# Nanobody variants against a Lachnospiraceae ubiquitin-like domain

The target is a ubiquitin-like domain-containing protein from Lachnospiraceae. Its site combines a strand edge, a neighboring helix and the adjoining loops.

Target sequence: MIVLTICTEYNNGKIDVSVKPEQRIRDVLDILNDNSALTLEVPPEGISVRSWRQKTYVNPYLTFKQAGIRHGDRLTVM

Starting nanobody (VHH): EVQLVESGGGLVKPGGSLRLSCAASGFAISGLLMAWFRQAPGKEREFVSKIDPGDRLDYADSVKGRFTISRDNAKNSLYLQMNSLRAEDTAVYYCARIIISGGQILFIWGQGTLVTVSS

Folding the sequences together gives this model.
């Protein structure tokens, strides 16, 4: 398990969440949205994810491990 | 805004008691799997207690008989009553919401509240 901070820029959402590195970023975001833990205001196919440490967008269809996401990383979803 | 905010931590002598609170906002805790975890310096977060959707309670062996988890759905809050505190209970205590969906498990964490048990 790794702990991430996930932020949504457009509604100032912010949560600390533990995920497994083997989970897909997209699947985690969908679960959070479906469970009212983080509100996504854009269509799922329009989601962009930016890593603060990497200073770049990451492919949300990758797993956290494949995208090089580490414990303590902060992601912004837009 | 979804948020879990713990409170009630502090300095207490061995044998003393504290009551931790976790106020949830942005979602209702009724019927959810909620938990307390703790993390001592240099250690990984460890399970303390949980309350499941059916209000069944579970405790780590190290705290059974001393700690009681409860929730108040009207106040949307989770509680941990800690009695007979010991030095080894010193840790940051975290409120958590556990989501199990599609064979996946996620933990959503509060900010933590520090409990120090010391003479």
């Amino acid at each position: 398990m790794i702990v991430l901070t996930i932020c949504t820029e457009y509604n100032n959402g912010k949560i600390d969440v533990s995920v497994k590195p083997e989970q897909r970023i997209r699947d985690v975001l969908d679960i959070l949205n479906d469970n009212s833990a983080l509100t996504l205001e854009v269509p799922p196919e329009g989601i962009s994810v930016r890593s603060w440490r990497q200073k770049t967008y990451v492919n949300p269809y990758l797993t956290f491990k494949q995208a090089g996401i580490r414990h303590g990383d902060r992601l912004t979803v837009m | 805004e979804v948020q879990l905010v713990e409170s009630g931590g502090g300095l207490v002598k061995p044998g003393g008691s504290l009551r931790l609170s976790c106020a949830a906002s942005g979602f209702a805790i009724s019927g959810l799997l909620m938990a307390w975890f703790r993390q001592a310096p240099g250690k990984e977060r460890e399970f303390v207690s949980k309350i499941d959707p059916g209000d069944r309670l579970d405790y780590a062996d190290s705290v059974k008989g001393r700690f009681t988890i409860s929730r108040d759905n009207a106040k949307n809050s989770l509680y941990l009553q800690m009695n007979s505190l010991r030095a080894e209970d010193t840790a940051v205590y975290y409120c958590a919401r556990i989501i199990i969906s599609g064979g996946q498990i996620l933990f959503i964490w509060g900010q933590g509240t520090l409990v120090t048990v010391s003479s």

All structures and outcomes here are computed, and no binding has been measured. Numbering is sequential along each chain, with no antibody scheme applied.

In the starting model, binder Phe107 and Trp109 form backbone hydrogen bonds with target Ser18 and Asp16, respectively, while other CDR3 side chains meet the helix. Each trial modifies the reference, the best design so far, and is compared with it. All substitutions are in the binder.

## Between the target's strand and helix

Trial 1 makes p.Leu106Phe in CDR3, where leucine rests against target Val28, Ile31 and Leu32. The substitution is computed to be strongly unfavorable. No reliable pose emerges, so the cause is uncertain, but a rigid ring may be too bulky here.

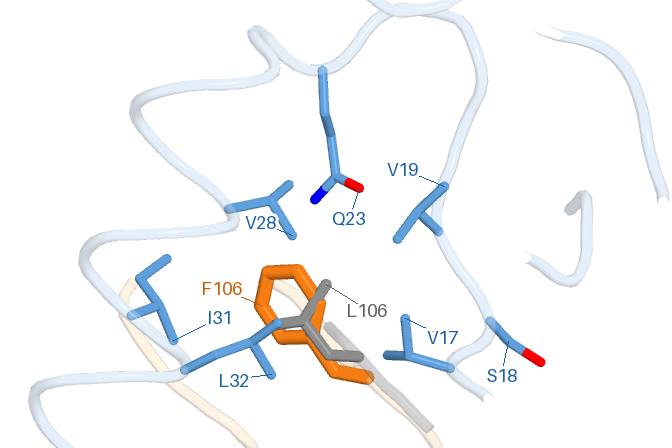
The p.Leu106Phe substitution, with the old side chain gray, the new one orange and target residues, including Val28, Ile31 and Leu32, blue. Dashes in these pictures mark polar contacts in a single prediction; the text goes by what most predictions agree on, which may be fewer bonds.

Trial 2 combines p.Leu106Thr, at the same helix-facing leucine, with p.Phe107Met, whose original ring lies against target Met1 and Ser18. The pair underperforms badly in silico. The binder cannot be placed with confidence. Burying threonine's hydroxyl among hydrophobic residues could be costly, although the lost ring may also matter.

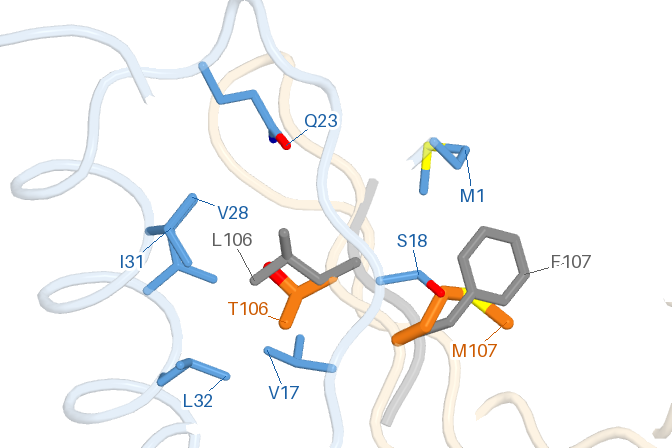
The p.Leu106Thr and p.Phe107Met variant laid onto the earlier design's pose, near target Met1, Ser18, Val28 and Ile31.

Trial 3 introduces p.Gly26Asp in CDR1, where glycine grazes target Ser36, and p.Leu106Ile at the helix contact. Together they are predicted to improve binding, and both enter the reference. Asp26 remains peripheral, while Ile106 touches target Val28 and Ile31 but no longer Leu32. Its β-branched shape may suit the extended backbone, though neither substitution is tested alone.

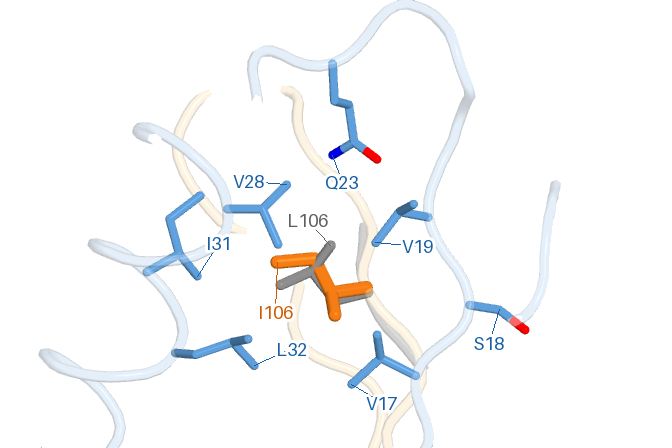
The p.Leu106Ile substitution beside target Val28, Ile31 and Leu32.

Trial 4, p.Ile106Val, trims one carbon from the side chain touching target Val28 and Ile31. The variant outperforms the reference in silico and replaces it. Val106 keeps both contacts and adds target Val17. Binder Ile99 now reaches target Ile31, and Ile105 gains a backbone hydrogen bond to target Gln23. The smaller residue probably lets the loop settle more closely.

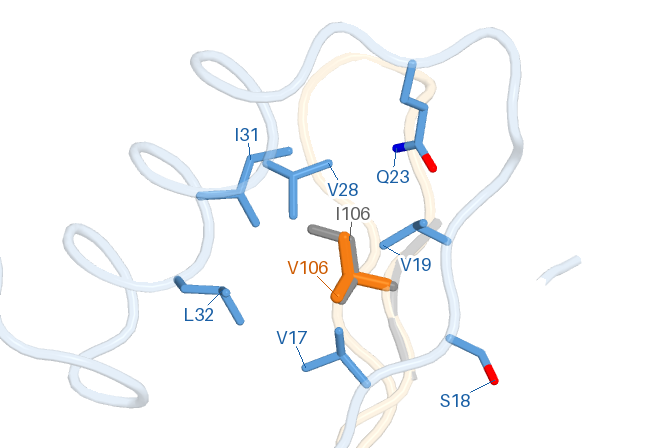
The p.Ile106Val substitution among target Val17, Val28 and Ile31.

In trial 5, p.Val106Tyr replaces the valine lying between target Val17, Val28 and Ile31. It is predicted to impair binding severely. Tyr106 hydrogen-bonds to target Gln23 but loses Val17. Binder Gln104 switches its hydrogen bond from target Gln23 to Lys20, and both it and binder Ile99 leave target Ile31, suggesting that the ring displaces the loop.

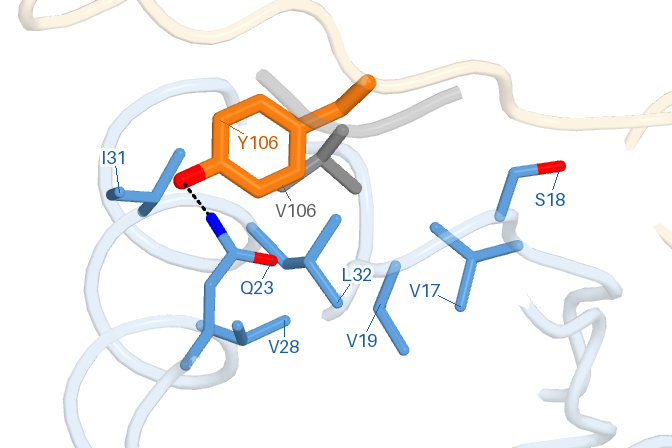
The p.Val106Tyr substitution with target Gln23, Val28 and Ile31.

Trial 6 pairs p.Val106Leu with p.Phe107Thr, changing the valine that bridges strand and helix and the ring on target Met1 and Ser18. The result is computed to be unfavorable. Leu106 trades target Val17 for Leu32, and Thr107 retains only its backbone bond to target Ser18. Binder Ile99, Ile105 and Ile108 also lose contacts, so the pair may seat the loop less well.

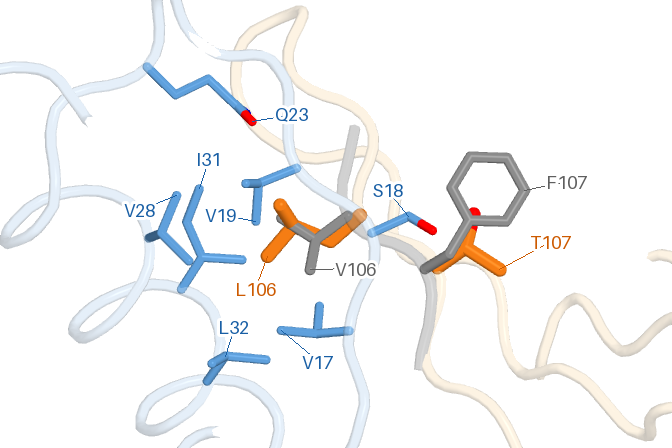
The p.Val106Leu and p.Phe107Thr variant near target Val17, Ser18 and Leu32.

## The rim, the helix end and the strand edge

Trial 7 makes p.Asp26Arg, beside target Ser36, and p.Ile105Asn, where isoleucine touches target Lys20 and has a backbone bond to Gln23. This variant underperforms in silico. Arg26 finds no lasting partner, Asn105 only skims the surface, and binder Gln3 leaves target Ala37. Either the charge reversal or the lost contacts at 105 could be responsible.

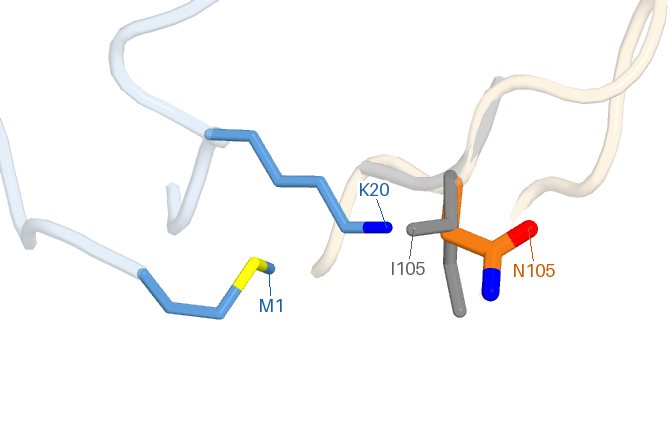
The p.Ile105Asn substitution near target Met1 and Lys20.

Trial 8 tests p.Arg97Gln at the base of CDR3, where arginine hydrogen-bonds to the backbone of target Asn35. The substitution is predicted to impair binding. Gln97 merely brushes that residue, and binder Gln3 loses target Ala37. Glutamine is probably too short to bond to the helix end.

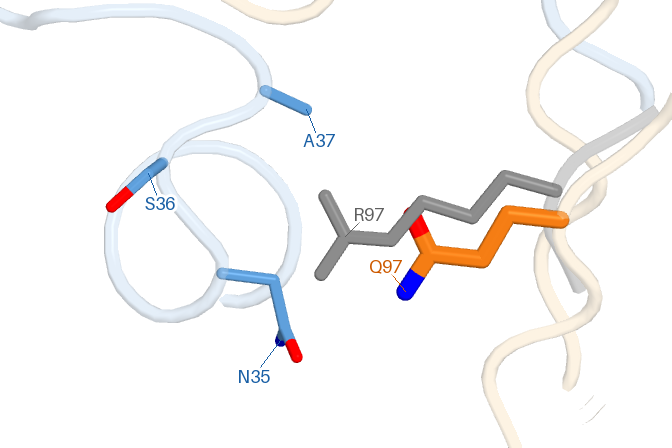
The p.Arg97Gln substitution beside target Asn35, Ser36 and Ala37.

In trial 9, p.Ile99Thr alters a CDR3 side chain lying across target Ile31 and Asn35. The variant underperforms by a wide margin in silico. It yields no dependable pose to inspect, but a smaller, more polar residue plausibly covers the helix less well.

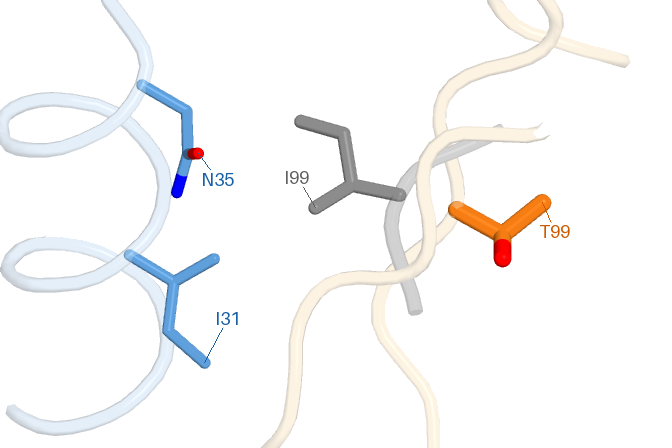
The p.Ile99Thr substitution with target Ile31 and Asn35.

Trial 10, p.Phe107Asn, replaces the ring against target Met1 and Ser18. The effect is computed to be highly unfavorable. Asn107 keeps its packing and backbone bond with target Ser18 but loses Met1, and binder Gln3 leaves target Ala37. Reduced hydrophobic contact and asparagine's low strand propensity may both contribute.

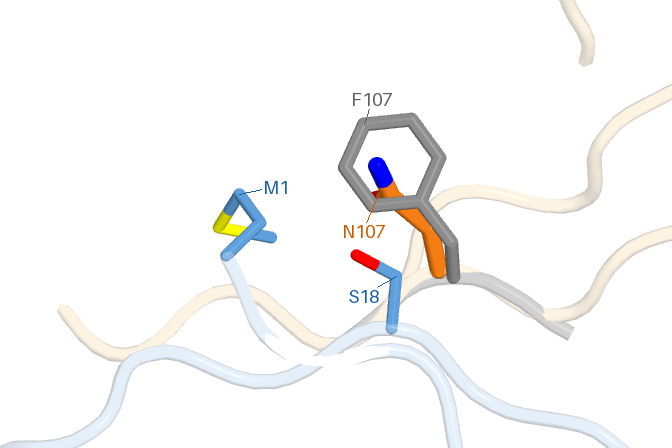
The p.Phe107Asn substitution beside target Met1 and Ser18.

Trial 11 joins p.Ile105Phe, at the contact with target Lys20 and Gln23, to p.Val106Leu, at the contact with target Val17, Val28 and Ile31. The combination is predicted to impair binding greatly. Phe105 makes only glancing contacts, Leu106 again exchanges target Val17 for Leu32, and binder Ile99 loses target Ile31. Added bulk at either position could unseat the loop.

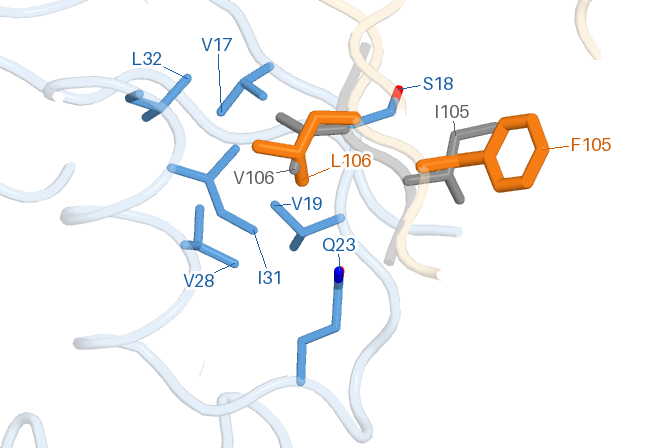
The p.Val106Leu and p.Ile105Phe variant near target Val17, Gln23, Ile31 and Leu32.

Trial 12, p.Arg97Glu, reverses the charge of the residue bonded to target Asn35. In silico, it underperforms sharply. Glu97 has no persistent contact, and binder Val2 replaces Gln3 against target Ala37. Glutamate cannot donate the hydrogen bond, and the carbonyls at the helix end may repel it, which would explain why it fares worse than glutamine.

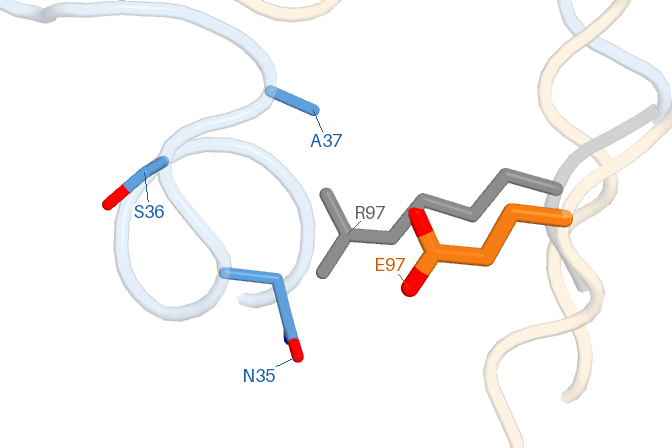
The p.Arg97Glu substitution near target Asn35, Ser36 and Ala37.

Trial 13 applies p.Phe107Glu to the ring on target Met1 and Ser18. This is computed to be very unfavorable. Glu107 preserves both contacts and the backbone bond, so its own contacts do not explain the result. Partial burial of a charge may be costly, and binder Gln3 and Ile108 both lose target Ala37, although binder Val2 gains it.

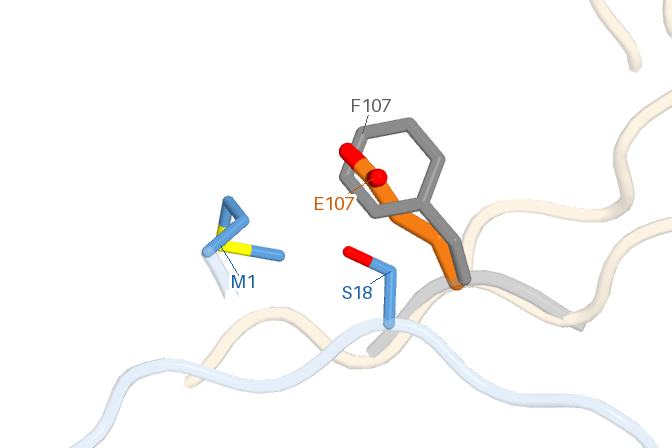
The p.Phe107Glu substitution with target Met1 and Ser18.

Trial 14 combines p.Arg97Asn, at the bond to target Asn35, with p.Phe107Tyr, over target Met1 and Ser18. The pair is predicted to impair binding markedly. Tyr107 reproduces the phenylalanine's contacts, whereas Asn97 has no stable partner. The missing arginine is the likelier cause, given the single substitutions at 97, but tyrosine's effect is not isolated.

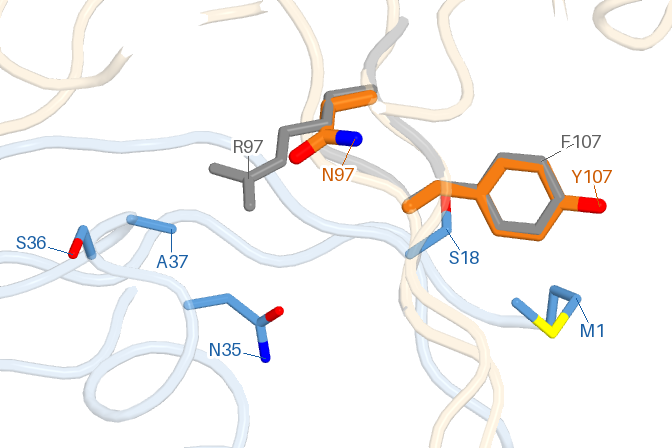
The p.Phe107Tyr and p.Arg97Asn variant with target Met1, Ser18 and Asn35.

## The helix face and the adjoining strand

Trial 15 makes p.Phe27Arg, at a CDR1 position without regular target contact, and p.Ile99Leu, over target Ile31 and Asn35. The pair is computed to be roughly neutral and is not carried forward. Arg27 grazes target Asn35 and Ser36, while Leu99 keeps the isoleucine's contacts. Position 99 appears to tolerate a similarly sized aliphatic residue.

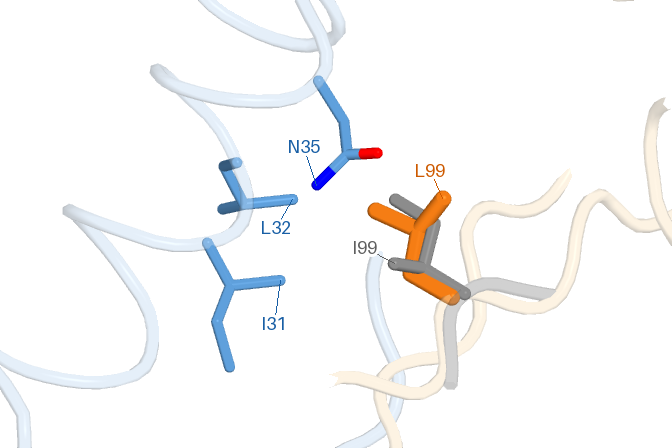
The p.Ile99Leu substitution beside target Ile31, Leu32 and Asn35.

Trial 16 introduces p.Ile99His at that same helix contact and p.Ser101Trp where serine lightly meets target Ile31. The variant underperforms heavily in silico. Its pose is unresolved. Two aromatic rings may crowd the helix, or histidine may be too polar, and the effects cannot be separated.

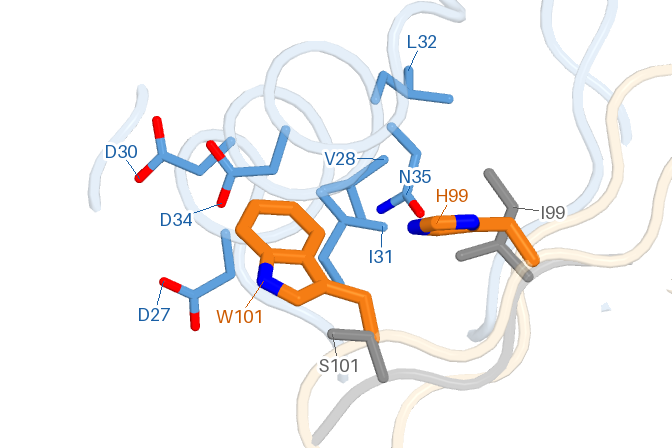
The p.Ile99His and p.Ser101Trp variant laid onto the earlier design's pose, near target Asp27, Ile31 and Asn35.

In trial 17, p.Gln104Ser shortens a CDR3 residue that hydrogen-bonds to target Gln23 and leans on Ile31. The substitution is computed to be unfavorable. Ser104 has only faint contact with either, probably because it lacks glutamine's reach.

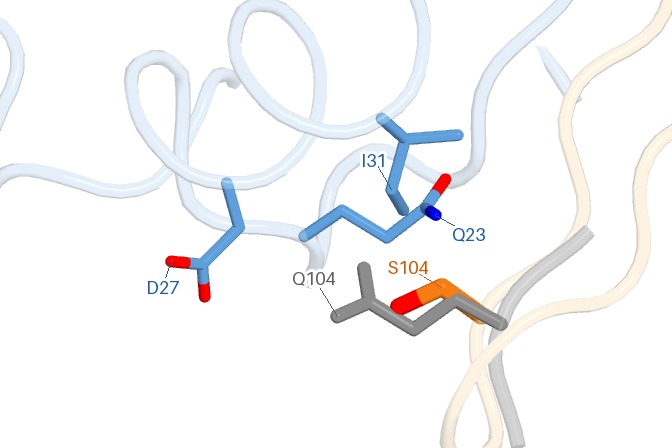
The p.Gln104Ser substitution with target Gln23, Asp27 and Ile31.

Trial 18 couples p.Asp26Asn, at the fringe near target Ser36, with p.Val106Leu, between target Val17 and the helix. Together they are predicted to impair binding substantially. Asn26 stays peripheral, while Leu106 shifts from target Val17 to Leu32. Binder Ile99, Ile105 and Ile108 lose their respective links to target Ile31, Gln23 and Ala37. This repeats trial 6 and points toward leucine, though the lost charge may contribute.

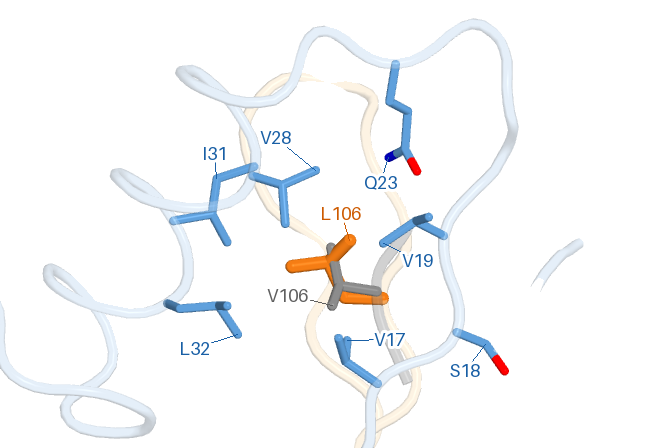
The p.Val106Leu substitution among target Val17, Val28, Ile31 and Leu32.

Trial 19 combines p.Ile105Glu, at the contact with target Lys20 and Gln23, and p.Phe107Ile, over target Met1 and Ser18. The variant outperforms the reference in silico, and both substitutions are kept. Ile107 preserves the ring's contacts and the backbone bond, and isoleucine generally suits strands. Glu105 retains the backbone bond to target Gln23 but no longer rests on Lys20. Attraction to that lysine is conceivable, but no salt bridge appears, and the contacts do not explain the gain or assign it to either substitution.

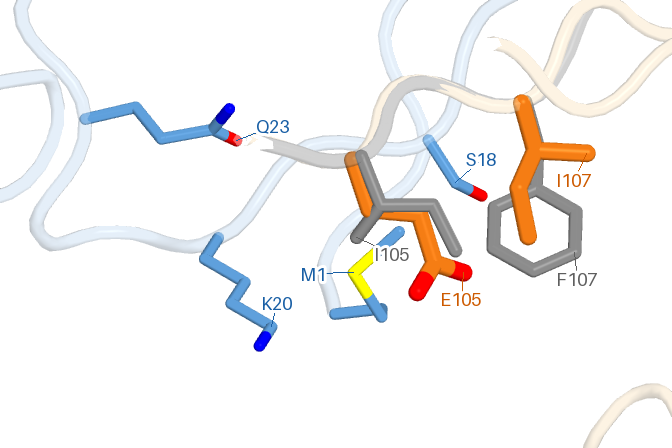
The p.Phe107Ile and p.Ile105Glu variant with target Met1, Ser18, Lys20 and Gln23.

## The whole interface

The best design comes from trial 19 and greatly outperforms the start in silico. It carries p.Gly26Asp, p.Ile105Glu, p.Leu106Val and p.Phe107Ile, and its interface is predicted with confidence.

Final sequence: EVQLVESGGGLVKPGGSLRLSCAASDFAISGLLMAWFRQAPGKEREFVSKIDPGDRLDYADSVKGRFTISRDNAKNSLYLQMNSLRAEDTAVYYCARIIISGGQEVIIWGQGTLVTVSS

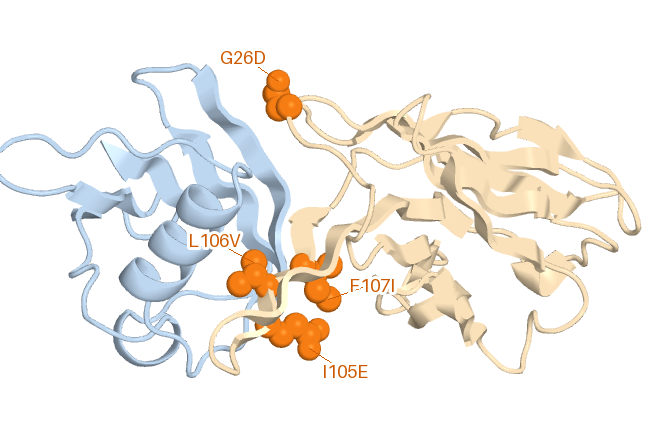
The final complex, with the target pale blue, the binder pale orange and side chains that differ from the start as orange spheres.

The predictions favor a binder that pairs with the target's strand through the backbones of residue 107 and Trp109, with a small, nonpolar, β-branched valine at 106 between strand and helix. At 107 they favor a hydrophobic strand former, isoleucine or phenylalanine, over target Met1. Binder Ile108 adds packing against target Ile15, Leu32 and Ala37, although neither it nor Trp109 is varied.

Along the helix, the preferred binder residues are Arg97 to bond to the backbone of target Asn35, isoleucine or leucine at 99 to cover target Ile31, and Gln104 to reach target Gln23. Acidic residues are accommodated at binder positions 26 and 105, with no separate benefit established. The predictions disfavor aromatic rings and probably leucine at 106, asparagine or glutamate at 107, threonine at 99, serine at 104, and shorter or acidic replacements for Arg97.